The binder covers a strongly basic surface of the ribonuclease P protein component from Agrococcus. There, a helix and the neighbouring strands present a hydrophobic patch, bordered by arginines and lysines.

Target sequence: MLAKANRIVRGDDFRRIVRTGRRAGGQLAVVHRAEPEAAVARFGFIVSKQVGNAVIRNRVKRRLSEIVRAELPGIETADIVIRALPAAGTADFATLRAGIAPLLVRRS

Starting minibinder, 89 residues: GEKVLEKRKIENVELRMSVSEEENYLDLLVDVSNKKEDGDIEYAFIIEKLPKDTSKEEAIEVGKRAAEKLLEDVDDKDMKELLRELINQ

Computed backbone of the complex, before any changes:
Amino acid sequence: MLAKANRIVRGDDFRRIVRTGRRAGGQLAVVHRAEPEAAVARFGFIVSKQVGNAVIRNRVKRRLSEIVRAELPGIETADIVIRALPAAGTADFATLRAGIAPLLVRRS
Amino acid sequence: GEKVLEKRKIENVELRMSVSEEENYLDLLVDVSNKKEDGDIEYAFIIEKLPKDTSKEEAIEVGKRAAEKLLEDVDDKDMKELLRELINQ
């Protein structure tokens, strides 16, 4: 589970990141990356109904949080929103991690 | 910058419509957020590109139609109910 300091919990921050952030996409997710407003990297997750039912969406959100936690040492400080795409709902964990991790550690 | 066209809130659910002037278009962001009891946040959004000469009234009408689409995409039953109320004023 991500530490509280690494979580985006304000609507204003989500809004800024999705509007102004640079986008990097793969088959499983779109990552929005904006300049940091904290001393550490912060993350938010968007998992819409196209990903699956509530059980599937909660599982995807949990897996994305775990992937971020595992990759955290390699992620430059930034404000990041990860938006899951429908394929994330049916991918296994290893596939999800392989598809997401490069988007998180990518220098831009 | 960003100019807020509408901001409506009931309890922990907020619906917002805002525009940002870009080089060749207006960037209309329609979003809804819900601050949950566990400190987590649910967030959904739609961005529409509008002609730069779109009036405020026209932008709000487009925003209402986008908000109707967000209602279809929101899973949380309480958030959906409150968003419906926010859309209808």
């Amino acid at each position: 589970m991500l530490a509280k300091a690494n979580r985006i919990v304000r609507g204003d921050d989500f809004r800024r990141i999705v509007r102004t952030g640079r986008r990097a996409g793969g088959q499983l997710a779109v990552v929005h990356r904006a300049e940091p407003e904290a001393a550490v990297a912060r993350f938010g997750f968007i998992v819409s109904k196209q990903v699956g039912n509530a059980v599937i969406r909660n599982r995807v959100k949990r897996r994305l949080s775990e992937i971020v936690r595992a990759e955290l040492p390699g992620i430059e400080t930034a404000d990041i929103v990860i938006r899951a795409l429908p394929a994330a709902g049916t991918a296994d964990f290893a596939t999800l991690r392989a598809g997401i991790a490069p988007l998180l550690v990518r220098r831009s | 910058g960003e100019k807020v066209l509408e901001k409506r809130k009931i309890e922990n659910v907020e619906l917002r419509m805002s525009v940002s002037e870009e080089e060749n278009y207006l960037d209309l962001l329609v979003d809804v957020s819900n601050k949950k009891e566990d400190g987590d946040i649910e967030y959904a959004f739609i961005i529409e590109k509008l002609p730069k000469d779109t009036s405020k009234e026209e932008a709000i009408e487009v925003g209402k139609r986008a908000a109707e689409k967000l209602l279809e995409d929101v899973d949380d039953k309480d958030m959906k109910e409150l968003l419906r109320e926010l859309i209808n004023q």

All structures and binding outcomes here are computed predictions, and none is measured.

In the starting design, the binder's fourth strand lays I41, Y43 and F45 across target V9, F14, V18 and I46. Its other strands meet target R15 and R19, while the end of its first helix reaches target K49. This design is the initial running best.

## Candidate 1: positions 31 and 33

If D31->M + S33->A is introduced, binding is predicted to weaken sharply. Binder D31, on the third strand, lies against target R15 and forms a salt bridge with it, whereas S33 has no consistent partner. The variant cannot be placed reliably on the target. Losing the charge pair is a plausible cause, though neither edit is tested alone.

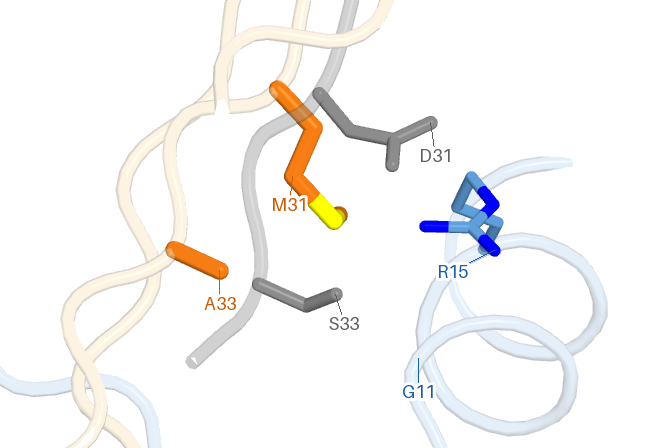
Binder edits D31->M + S33->A near target G11 and R15, with old side chains gray, new ones orange and target residues blue. Only one of the repeated predictions is pictured each time, with dashes for its possible hydrogen bonds; the text follows the consensus of the predictions, so the two can differ.

## Candidate 2: positions 43 and 73

Y43->Q + D73->I falls far behind the running best in predicted binding. Binder Y43 originally rests on target F14, R15, V18 and I46, and D73, in the first helix, grazes target S48, K49 and Q50. The variant docks differently, with Q43 skimming target residues 25 to 27 and I73 against target G99, P102 and L103. Removing the aromatic ring may cost the original site an anchor.

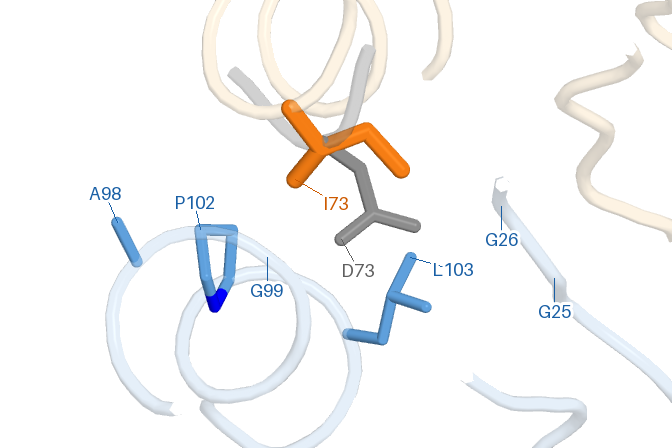
D73->I near target G99, P102 and L103, with the old binder laid onto the variant's pose.

## Candidate 3: position 16

The R16->Y variant's affinity is estimated to be much lower than that of the running best. Binder R16, on the second strand, pairs with target D12 and leans on target R15 despite their like charges. Tyrosine cannot supply that salt bridge, which may be why no convincing bound arrangement emerges.

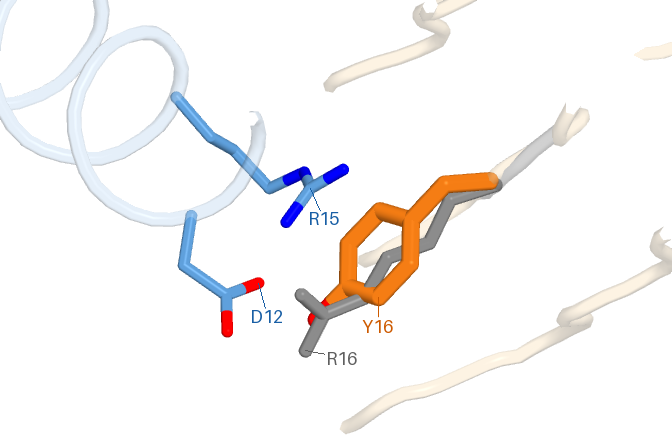
R16->Y near target D12 and R15, with the variant laid onto the earlier pose.

## Candidate 4: positions 41 and 73

For I41->W + D73->Q, the prediction is improved binding. Binder W41 retains isoleucine's packing with target V9, R10 and F14, and adds contact with G11 and a backbone hydrogen bond to K61. Binder Q73 makes a backbone-to-backbone hydrogen bond with target K49, which aspartate only brushes. Either edit could be responsible, and both enter the running best.

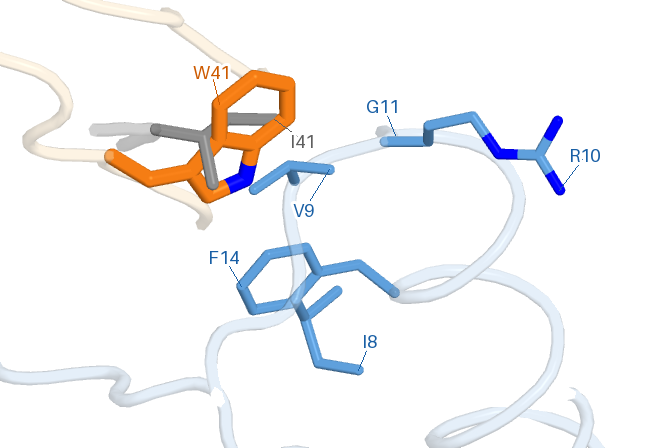
I41->W beside target V9, R10, G11 and F14.

## Candidate 5: positions 45 and 74

F45->Q + V74->E is expected to render the binder far less potent. Binder F45 sits against target V18, I46 and R83, while the loop residue V74 only skims target K49. The variant has no dependable placement. A polar amide probably replaces the ring's packing poorly, but the added glutamate may also matter.

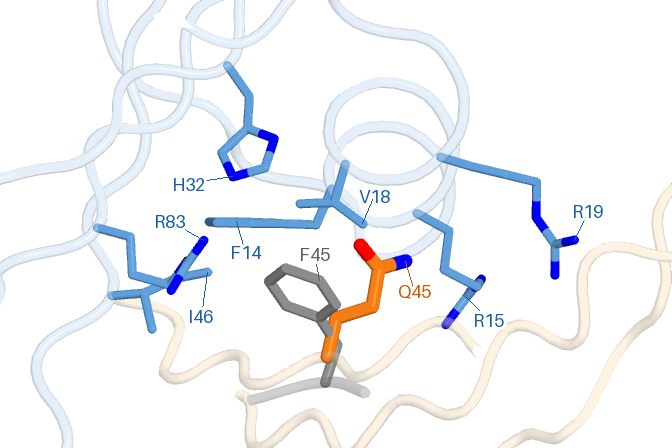
F45->Q near target V18, I46 and R83, with the variant laid onto the earlier pose.

## Candidate 6: positions 73 and 74

What Q73->D + V74->W does is greatly reduce predicted binding. Binder D73 touches target S48 and hydrogen-bonds to the K49 backbone, replacing glutamine's backbone-to-backbone link, and W74 finds no lasting partner. The binder shifts, gaining contacts with target R23 and H32, while its R16 loses hold of target D12 and R15. Local edits can thus disturb distant contacts.

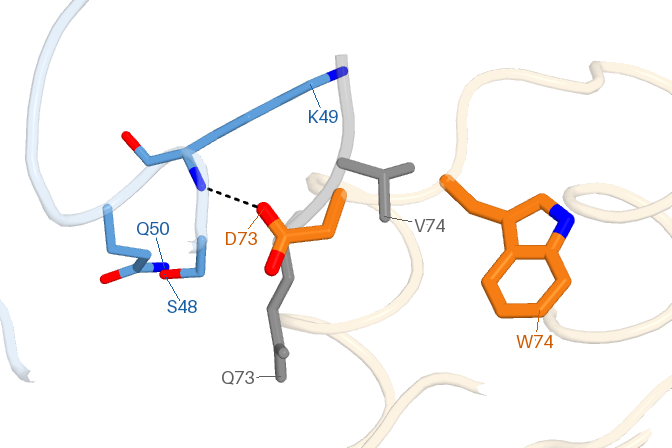
Q73->D + V74->W beside target S48, K49 and Q50.

## Candidate 7: positions 45 and 73

If F45->I + Q73->N is introduced, modelled binding weakens greatly. Both side chains shrink, one facing target V18 and I46, the other beside target K49. With no trustworthy pose, the new contacts are unknown. Hydrophobicity alone may be insufficient at binder position 45, or asparagine may suit position 73 poorly.

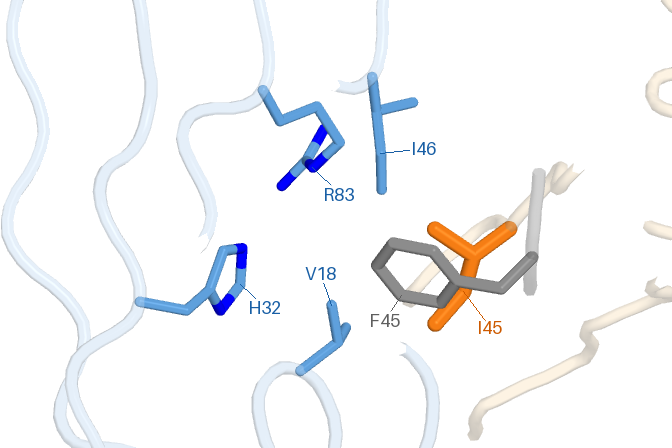
F45->I near target V18, H32, I46 and R83.

## Candidate 8: positions 29 and 47

L29->M + I47->E outperforms the running best in predicted binding. On the binder's fourth strand, E47 trades isoleucine's contact with target V18 for a salt bridge to target R23. On the third strand, M29 keeps leucine's packing against target R19 but gives up R15. The new charge pair is an appealing explanation, though it is not isolated. Both edits carry forward.

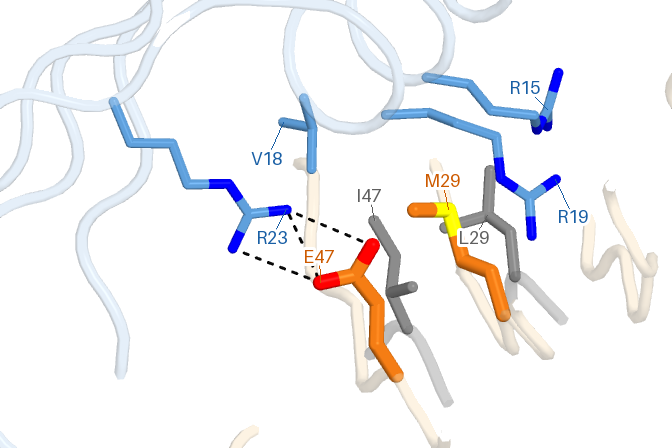
L29->M + I47->E beside target R15, V18, R19 and R23.

## Candidate 9: position 41

The W41->I variant's affinity is estimated to be higher than that of the running best, so isoleucine returns and stays. It packs against target V9, R10 and F14, without tryptophan's G11 contact or hydrogen bonds to V9 and K61. These losses do not explain the gain. The result does suggest that D73->Q drives the improvement in candidate 4, although the surrounding sequence now differs.

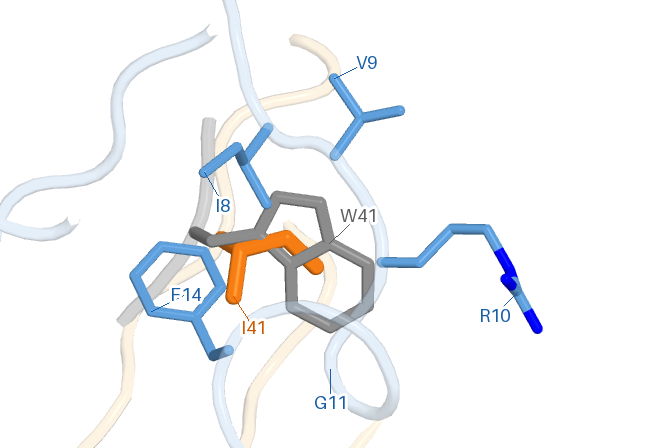
W41->I beside target V9, R10, G11 and F14.

## Candidate 10: positions 43 and 73

For Y43->F + Q73->Y, the prediction is much weaker binding. Binder F43 preserves tyrosine's packing with target F14, R15 and I46. Binder Y73, however, loses the backbone link to target K49, and instead lies against and hydrogen-bonds to Q50. That makes position 73 the likelier source of the drop.

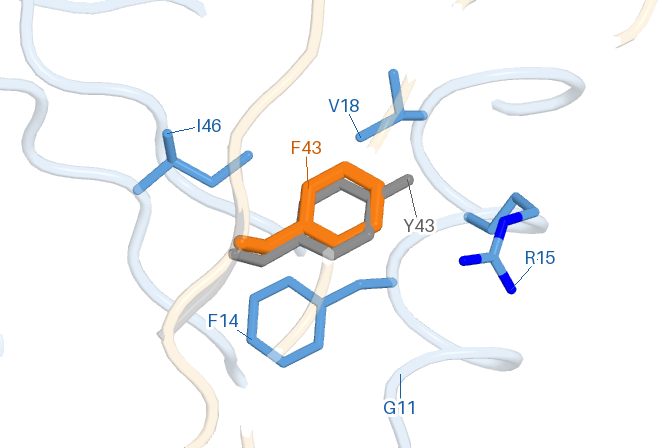
Y43->F beside target F14, R15, V18 and I46.

## Candidate 11: position 35

K35->W renders the binder less potent in the prediction. Binder K35, on the third strand, hydrogen-bonds to the backbone of target V9, which tryptophan merely grazes. A slender, flexible donor seems to reach this target loop better than a bulky ring does.

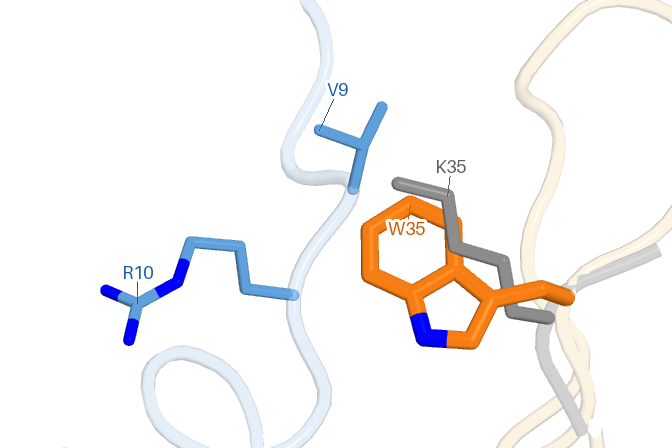
K35->W beside target V9 and R10.

## Candidate 12: positions 19 and 29

V19->I + M29->L basically leaves predicted binding as it is, and neither edit is kept. Binder position 19, on the second strand, hardly reaches target R19 with either side chain. Binder L29 regains contact with target R15 while holding R19. Methionine therefore looks dispensable, which points toward I47->E as the useful part of candidate 8.

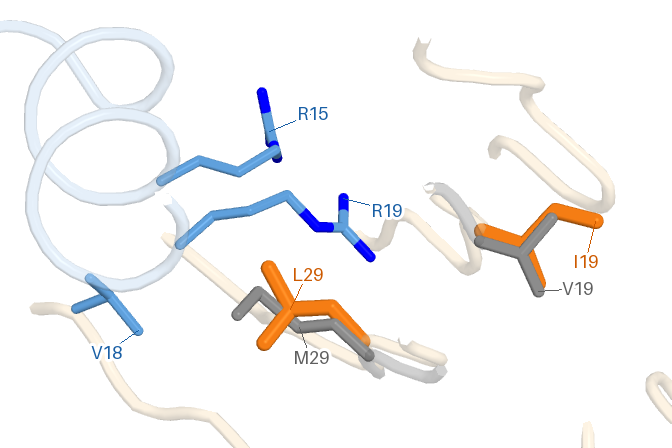
V19->I + M29->L beside target R15, V18 and R19.

## Candidate 13: position 45

If F45->Q is introduced alone, binding is expected to weaken. Binder Q45 still touches target V18 and now hydrogen-bonds to R83, but it loses the ring's packing against I46 and R83. The polar bond apparently does not repay that loss.

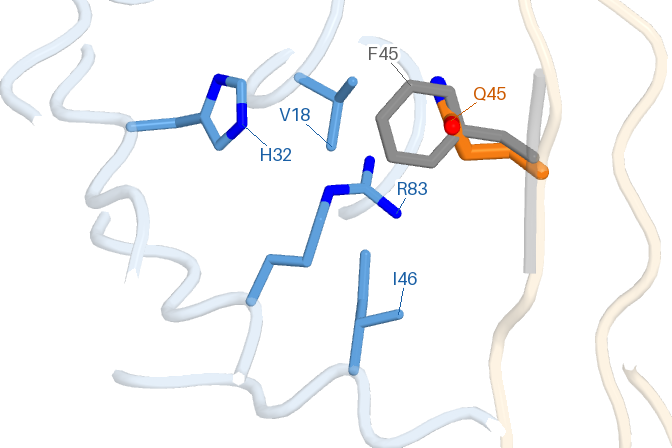
F45->Q beside target V18, H32, I46 and R83.

## Candidate 14: positions 43 and 73

Y43->F + Q73->S roughly matches the running best in predicted binding and is not adopted. Binder F43 keeps its contacts with target F14, R15 and I46 and adds G11, while S73 preserves the backbone-to-backbone bond with target K49. Set beside candidate 10, this suggests that the hydroxyl of Y43 is optional and that the trouble there is Y73.

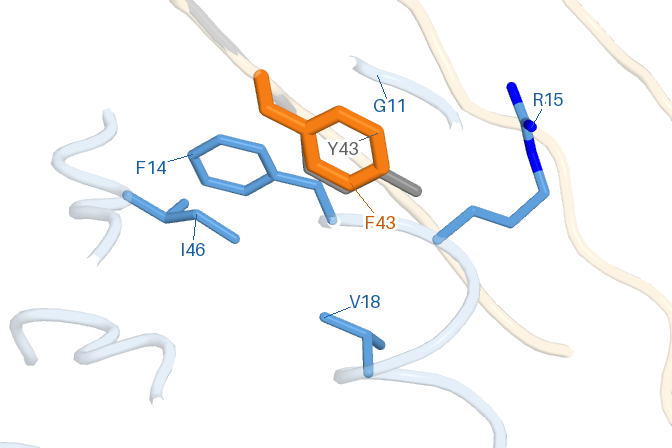
Y43->F beside target G11, F14, R15 and I46.

## Candidate 15: positions 47 and 73

The affinity of E47->I + Q73->D is estimated to be far below that of the running best. Binder I47 forfeits the salt bridge to target R23 and has no stable partner. Binder D73 lies against target S48 and K49 and bonds to the K49 backbone, but the backbone-to-backbone link is gone. Binder S20 and D27 also lose interactions with target R19. Both edits may contribute.

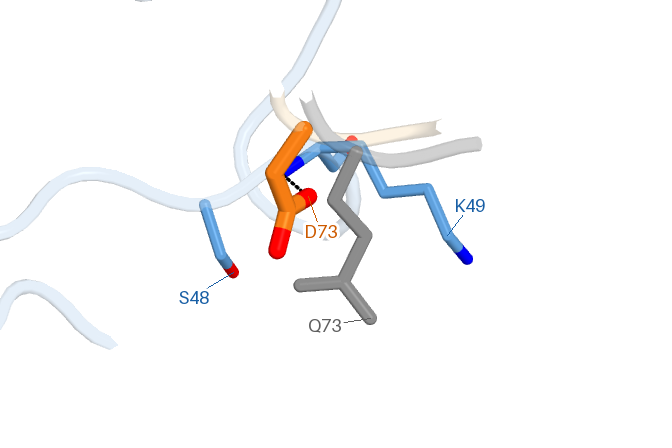
Q73->D beside target S48 and K49, with the old binder laid onto the variant's pose.

## Candidate 16: positions 16 and 45

What R16->P + F45->K does is cut predicted binding severely, leaving no reliable pose. Proline replaces a binder side chain that rests on target R15, and may distort the strand. Lysine brings a positive charge to where the ring meets target V18, I46 and R83, probably a poor match for both the hydrophobic and the basic neighbours.

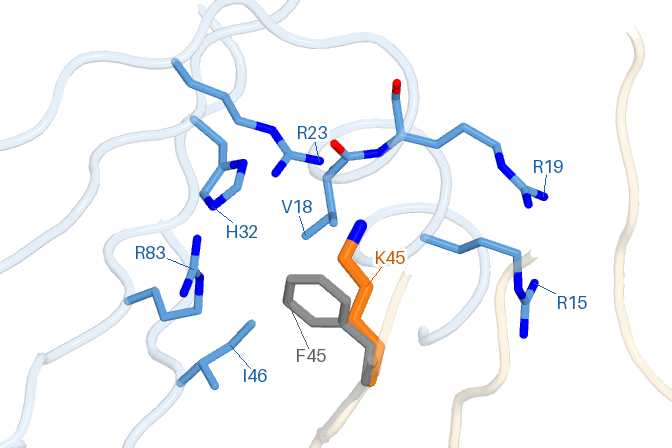
F45->K near target V18, I46 and R83, with the variant laid onto the earlier pose.

## The best design and what the target wants

Candidate 9 is the best overall. It differs from the start by L29->M + I47->E + D73->Q and is predicted to bind far better, with a confidently modelled interface.

Final sequence: GEKVLEKRKIENVELRMSVSEEENYLDLMVDVSNKKEDGDIEYAFIEEKLPKDTSKEEAIEVGKRAAEKLLEQVDDKDMKELLRELINQ

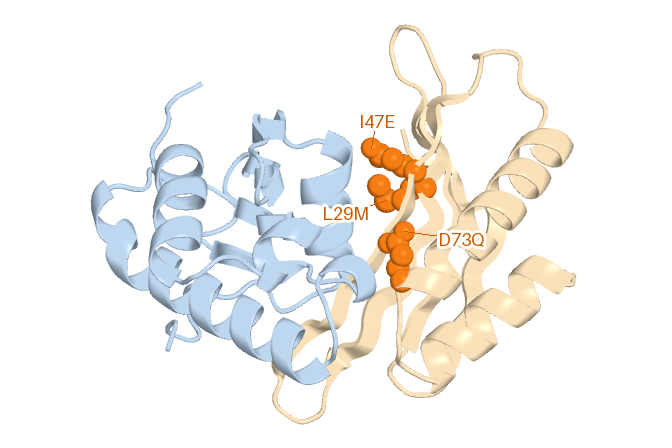
The whole final complex, with the target pale blue, the binder pale orange and side chains that differ from the start shown as orange spheres.

The predictions favor a hydrophobic fourth strand on the binder, with isoleucine rather than tryptophan at 41, tyrosine or phenylalanine at 43, and phenylalanine at 45, together covering target V9, F14, V18 and I46. Around this core, the favored design answers positive charges with acids: binder E2 and D27 meet target R19, D31 meets R15, D40 meets K61, E47 meets R23, and D75 meets K49 and R57. Of these acids, only 31 and 47 are probed, always alongside another edit.

The predictions also favor keeping binder R16 and K35, accept leucine or methionine at 29, and prefer glutamine or serine at 73, where both allow backbone pairing with target K49. They argue against tyrosine at 16, tryptophan at 35 and glutamine at 45. Less directly, the paired edits warn against aspartate or tyrosine at 73, a positive charge at 45, and removing the acids at 31 or 47.